Design review of a minibinder against a Bacteroidota DUF7793 domain-containing protein

The binder covered a largely hydrophobic surface on a DUF7793 domain-containing protein from Bacteroidota, formed by one face of a helix and the neighbouring loops, with charged residues around the rim. All structures and outcomes here came from computational prediction rather than measurement, and real binding may differ.

Target sequence: MKNTTLHKEVEIIATEVCEAFTIRLRSDGIVHSHTSGEIEFNIESLKKFTIAMGKMVNYQSVPLLLTLDDFAIPPVDARAFWATKDACPYACAEAYLAKTIGHRIIGNVYLKFNKPGRPTRIFTDKEEAIKWLSTFL

Starting binder, 68 residues: QLSRAELRRRIRYYSALIEDLEALAEDVAEEAAKSKSGKARAALAMLRKKIAEFKQKKEELEKELAEQ

Predicted starting complex, target first:
């Protein structure tokens, strides 16, 4: 009998710390980046993130899960830059995990005003975010 | 008790949220005036209420920072 219900826990294959960003490649092929609230970042920081992510995924395009510390907030110009497709060619879709009302506001403003050039959605539940991101694998 | 660094971080956070909400409220106010939509006016009222709440939170943090 073929076992089609093999349940496998997700493992972290690699971790890279890049300024404010802790970038983790998951065994399911999704990249998870966590943003520190204690380290400020700018457009140059995001360019370094993209270089690090590209190396981590062997220059493939993969889904990206984004989480932030409480009280972390991306600067306006960094958000505008990130919305462009060229900011990160290695992110084919992104899910923003917004657990606080403030992060939900930031995410919704981002969607409305910056109009990201890649599929982007806001979630409050990590499992739902992962489920959606998995459709891009 | 929050440290001075944490107070400053939170003040910066609420300042940015207020800016975001004010930008959104300006956009909604323009739409409400143009369309005369009751839905747009209700959304604007909710946004203004949230802005006031965040301004109050920011003010409380600023008072605490000043007392340290």
């Amino acid at each position: 009998m073929k076992n089609t219900t093999l349940h496998k826990e997700v493992e972290i294959i690699a971790t890279e710390v890049c300024e404010a960003f802790t970038i983790r490649l998951r065994s399911d092929g999704i990249v998870h980046s966590h943003t520190s609230g204690e380290i400020e970042f700018n457009i140059e920081s995001l360019k370094k993130f993209t270089i690090a992510m590209g190396k981590m995924v062997n220059y493939q395009s993969v889904p990206l899960l984004l989480t932030l510390d409480d009280f972390a907030i991306p600067p306006v110009d960094a958000r505008a830059f990130w919305a462009t497709k060229d900011a990160c060619p290695y992110a084919c879709a992104e899910a923003y995990l917004a657990k606080t009302i403030g992060h939900r506001i930031i995410g919704n403003v981002y969607l409305k005003f910056n109009k990201p050039g890649r599929p982007t959605r806001i979630f409050t539940d990590k499992e739902e975010a992962i489920k959606w991101l998995s459709t891009f694998l | 008790q929050l440290s001075r660094a944490e107070l400053r971080r939170r003040i910066r956070y609420y300042s940015a949220l207020i800016e975001d909400l004010e930008a959104l409220a300006e956009d909604v106010a323009e739409e409400a005036a143009k369309s005369k939509s009751g839905k747009a006016r209700a959304a604007l009222a909710m946004l203004r209420k949230k802005i006031a709440e965040f301004k109050q939170k920011k003010e409380e943090l600023e008072k605490e920072l000043a007392e340290q």

The target's helix presented Gly102, Ile105, Ile106, Val109, Lys112 and Phe113, and a loop added Phe71 and Ile73. The binder's first helix lay across both, while its second contributed Phe54. Every swap below was in the binder, in the first helix unless stated otherwise. Each trial was compared with the baseline, the best design up to that point.

1. Tyr13→Phe was predicted to be neutral. Tyrosine had rested on target Phe71 and Ile73, and without its hydroxyl the ring also reached target Gly102, His103 and Ile106. The wider contact brought no clear gain, and the baseline stayed.

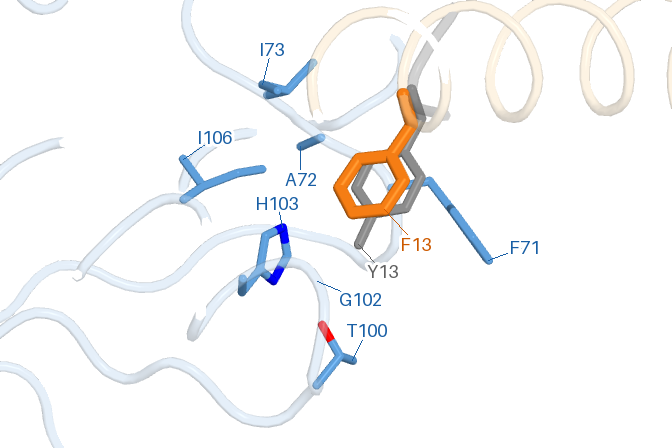
Tyr13→Phe near target Phe71, Ile73, Gly102, His103 and Ile106, with the old side chain gray, the new one orange and target residues blue. Here and below, any dashes link polar atoms that lie close in one sampled model; the text follows the consensus of the predictions, so the two can differ.

2. Tyr13→Phe with Leu17→Val was predicted to improve binding, and both entered the baseline. Phe13 met target Phe71, Gly102, His103 and Ile106, while Val17 kept leucine's contacts with target Gly102, Ile105 and Ile106. Since Phe13 alone had been neutral, the gain probably came from valine or the pairing. A shorter side chain may have let the neighbouring ring settle better.

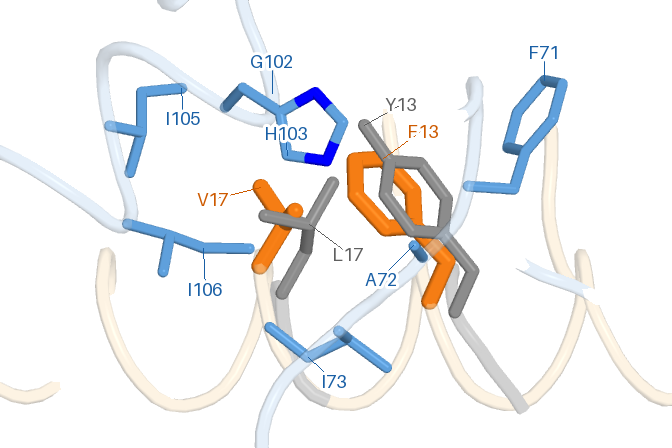
Tyr13→Phe and Leu17→Val beside target Phe71, Gly102, His103, Ile105 and Ile106.

3. With Glu6→Gln, the design was predicted to bind worse. Glutamate had only grazed target Phe71, and glutamine made no lasting contact. Binder Arg9 gained a hydrogen bond to the backbone of target Gly37, so the contacts did not explain the decline.

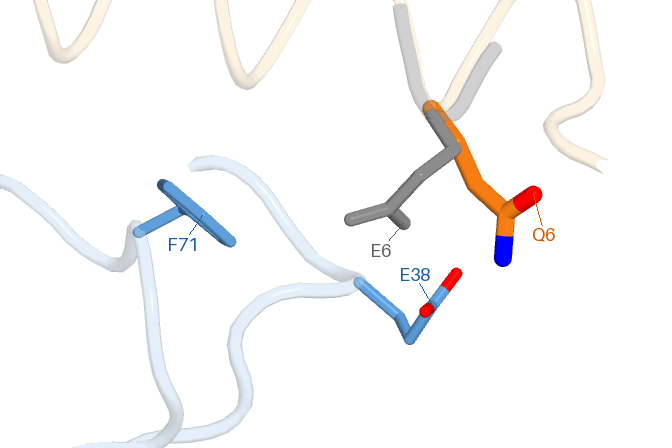
Glu6→Gln with target Glu38 and Phe71.

4. Phe13→Asn was predicted to impair binding severely. The variant could not be placed reliably on the target. A small polar amide presumably could not replace a ring that had bridged target Phe71 and Ile106.

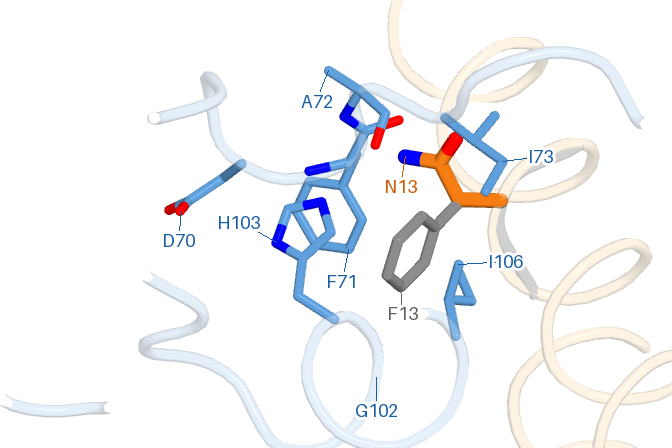
Phe13→Asn, overlaid on the earlier design's pose, among target Phe71, Ile73, His103 and Ile106.

5. The Arg10→Leu variant was expected to be a much weaker binder. Arginine had lain against target Phe71, whereas leucine left the binding position uncertain. Arginine's reach and flat, cationic tip may suit that aromatic ring better than a branched hydrocarbon does.

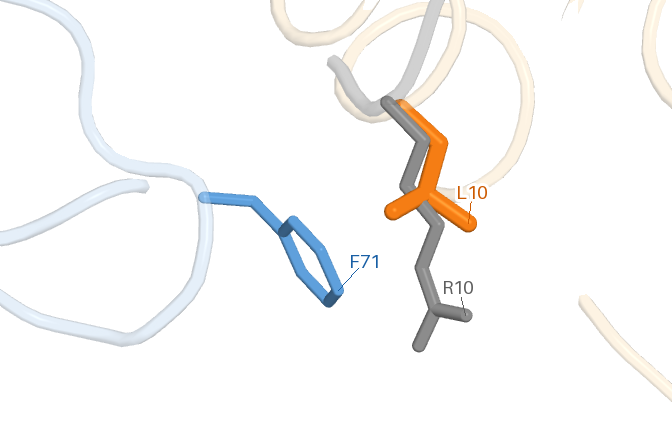
Arg10→Leu next to target Phe71.

6. Phe13→Ile and Leu21→Lys together were predicted to be strongly deleterious, and no dependable complex emerged. One swap removed the ring between the target's loop and helix, and the other put a charge where leucine had touched target Ile105. Either could have been responsible.

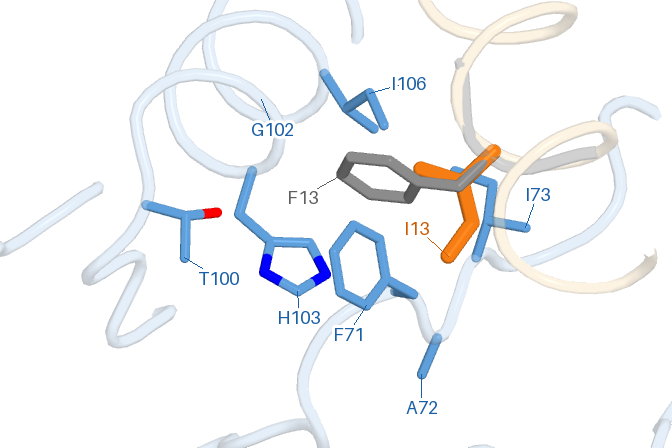
Phe13→Ile, overlaid on the earlier design's pose, near target Phe71, Ile73 and Ile106.

7. Asp20→Ala was predicted to be beneficial and was carried forward. Alanine gave up a salt bridge to target Arg79 but stayed against target Val109. The ion pair may not have repaid the cost of holding a carboxylate beside a hydrophobic surface, and alanine also favors a helix more than aspartate does.

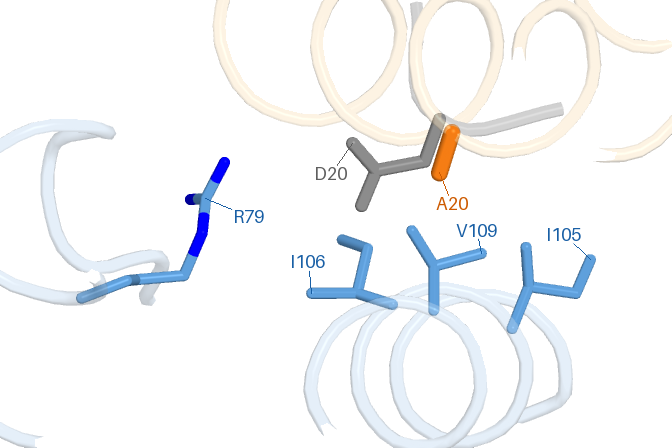
Asp20→Ala with target Arg79, Ile105, Ile106 and Val109.

8. Glu6→Pro with Arg9→Pro was predicted to impair binding greatly. Pro6 made no stable contact, Pro9 brushed target Gly37 and Phe71 in place of arginine's contact with target Glu38, and binder Tyr14 lost target Phe71. Proline lacks a backbone amide hydrogen, so either swap may have distorted the helix.

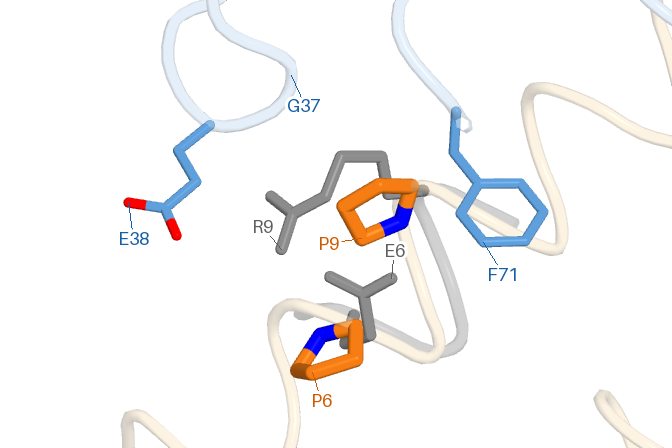
Glu6→Pro and Arg9→Pro near target Gly37, Glu38 and Phe71.

9. Leu24→Met was predicted to leave binding about the same and was not kept. The contact moved from target Lys112 to target Val109, apparently an even exchange of nonpolar packing.

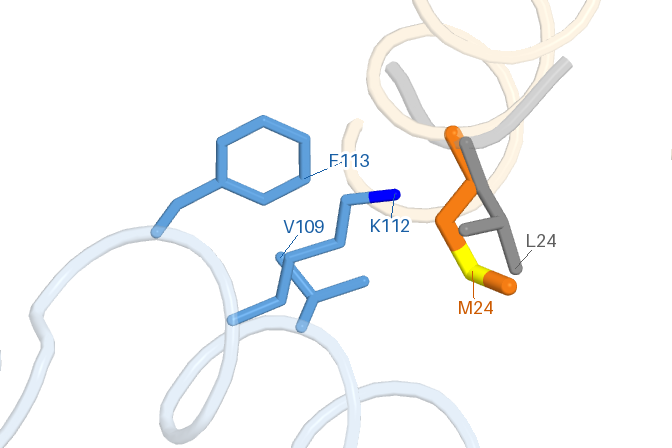
Leu24→Met among target Val109, Lys112 and Phe113.

10. Leu21→Ile gave a design expected to be a weaker binder. Both isomers touched target Ile105, but binder Phe13 lost target Ile106. Branching nearer the backbone may have shifted the helix enough to disturb the ring two turns away.

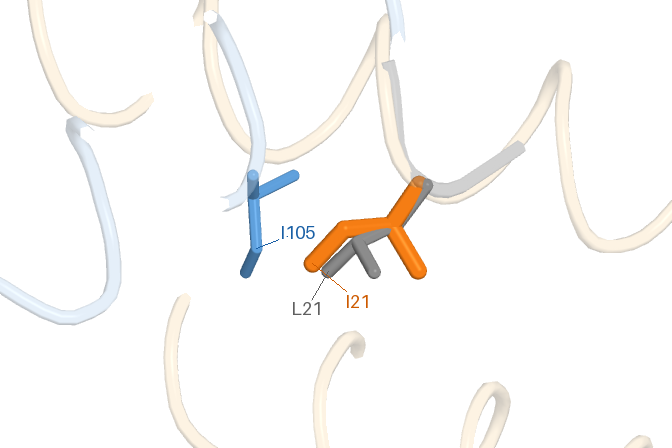
Leu21→Ile beside target Ile105.

11. Arg10→His with Leu24→Met was predicted to be deleterious. Histidine still met target Phe71, and methionine again traded target Lys112 for Val109. Because Met24 alone had been neutral, histidine was the likelier cause, perhaps because it is shorter than arginine and mostly uncharged.

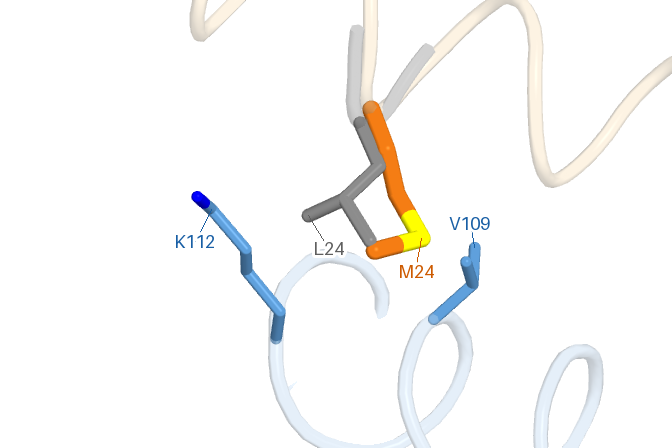
Leu24→Met with target Val109 and Lys112.

12. Ala20→Gly was predicted to be neutral, and alanine stayed. Glycine kept only a faint contact with target Val109. As glycine also forms helices poorly, the earlier gain here probably owed more to removing aspartate than to alanine's packing or helix preference.

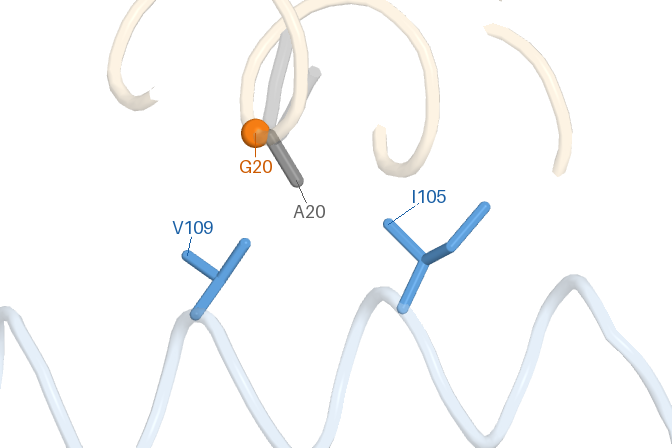
Ala20→Gly near target Ile105 and Val109.

13. With Arg10→Trp and Ala16→Glu, the design was predicted to bind far worse, and its placement became unreliable. Tryptophan brought bulk to the position facing target Phe71, while glutamate put a charge where alanine had met target Ile73. The two effects could not be separated.

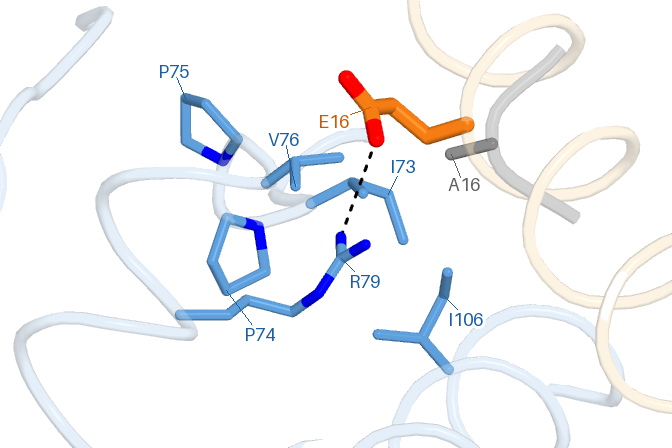
Ala16→Glu with target Ile73, Pro75, Val76 and Arg79.

14. Leu44→Ile, in the second helix, was predicted to make little difference to binding and was not retained. Neither side chain made a persistent contact with the target, consistent with a conservative swap away from the interface.

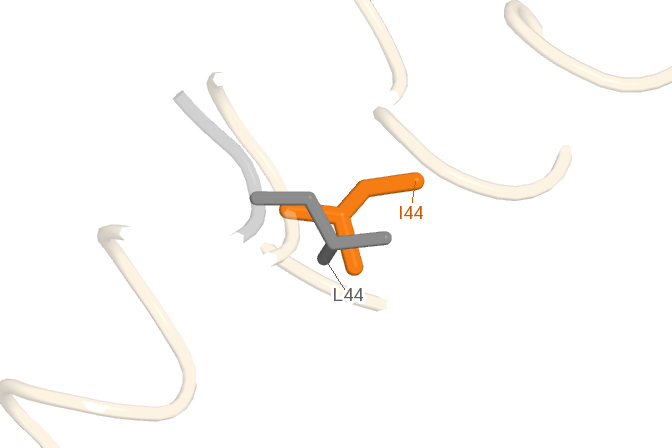
Leu44→Ile, with no target residue near enough to draw.

15. Arg9→Thr plus Arg10→Met was predicted to be highly deleterious. Position 9 moved from target Glu38 to Phe71, which Met10 also touched. Binder Arg12 gained packing against target Glu40, but Phe13 lost target Ile106 and Asp27 lost its packing against target Lys112. Removing positive charge near the target's acidic loop may have contributed.

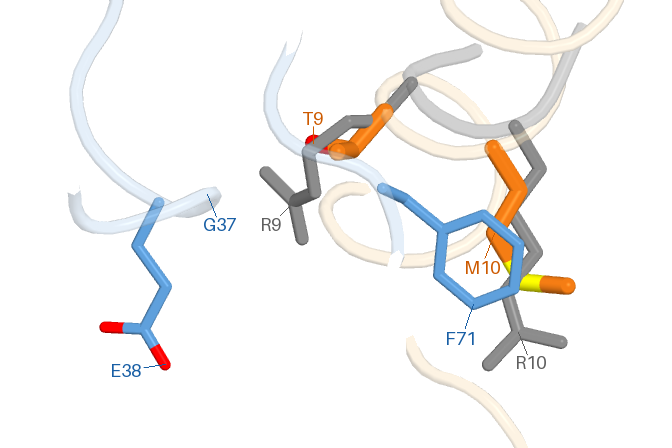
Arg9→Thr and Arg10→Met near target Gly37, Glu38 and Phe71.

16. Arg9→Ile with Ala16→Ile was predicted to impair binding. Ile9 kept target Glu38, and Ile16 reached target Pro75 as well as Ile73. Binder Arg12 and Leu24 gained packing on target Glu40 and Phe113, respectively, but Phe13 lost target His103 and Ile106, and Val17 lost target Gly102. Gains at the edges apparently did not offset a looser centre, though neither swap was tested alone.

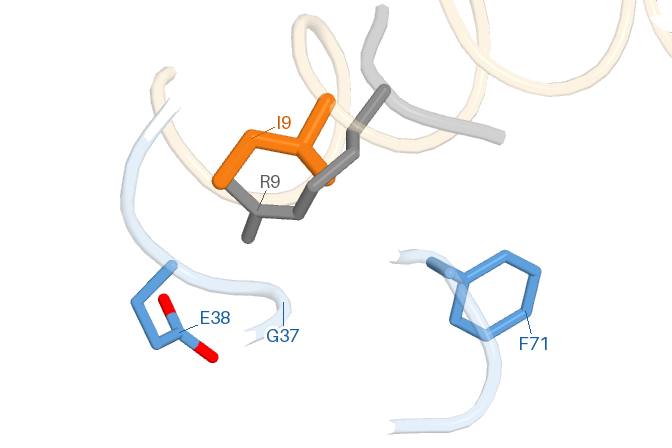
Arg9→Ile beside target Gly37, Glu38 and Phe71.

17. A variant carrying Leu21→Met and, in the second helix, Phe54→Tyr was expected to be a far weaker binder. Met21 stayed on target Ile105, but Tyr54 left it and only skimmed target Ile101 and Gly102. Binder Phe13 again lost target Ile106. The added hydroxyl may have suited this nonpolar patch poorly, although methionine could have shared the blame.

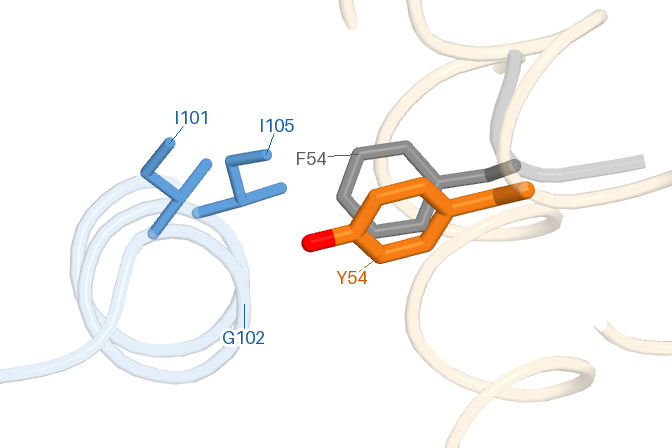
Phe54→Tyr with target Ile101, Gly102 and Ile105.

18. Glu6→Asp with Leu21→Met gave a design predicted to bind worse. Asp6 lost the faint contact with target Phe71, while Met21 retained target Ile105. Binder Phe54 slid from target Ile105 to Ile101, and Phe13 lost target Ile106. The resemblance to trial 17 suggested that methionine rearranged the packing, but a cost from Asp6 could not be excluded.

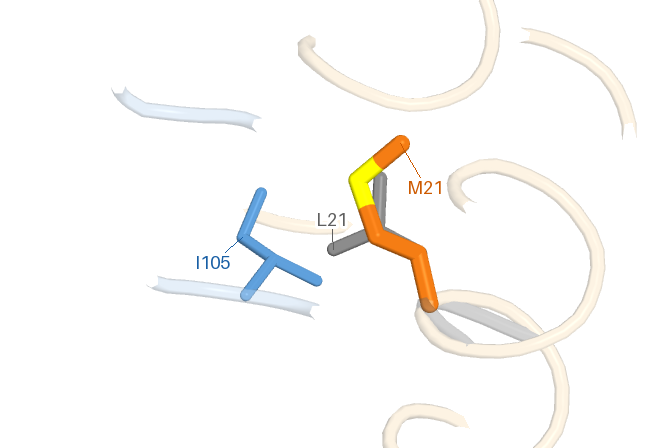
Leu21→Met next to target Ile105.

The best design was that of trial 7, carrying Tyr13→Phe, Leu17→Val and Asp20→Ala. It was predicted to bind far better than the starting binder, with a confidently modelled interface.

Final binder: QLSRAELRRRIRFYSAVIEALEALAEDVAEEAAKSKSGKARAALAMLRKKIAEFKQKKEELEKELAEQ

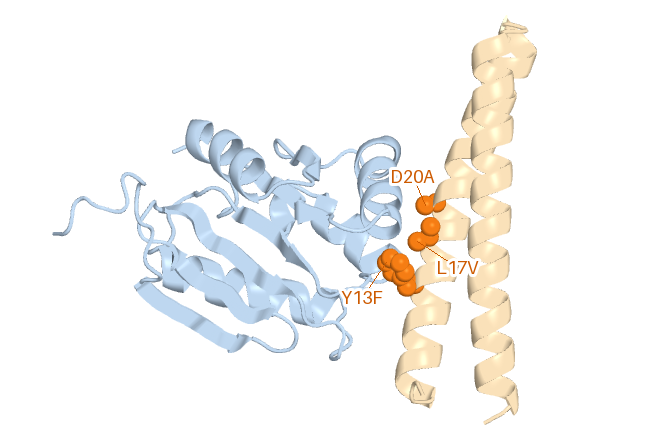
The final complex, with the target pale blue, the binder pale orange and the side chains that differ from the start as orange spheres.

The predictions favored a closely fitted nonpolar centre on the binder: an aromatic Phe13 spanning the target's loop and helix, a compact Val17 beside it, and a small, uncharged residue at position 20 facing target Val109. They also favored keeping Ala16 against target Ile73, and Leu21 and Phe54 against target Ile105, although positions 16 and 54 were changed only alongside other swaps. Position 24 accepted leucine or methionine. At the rim, arginine was preferred at position 10 against target Phe71, while binder Arg12 and Asp27, never swapped, formed salt bridges with target Glu40 and Lys112. The predictions argued against a small polar residue at position 13, aspartate at 20, paired prolines early in the first helix, and swaps that drew binder Phe13 away from target Ile106.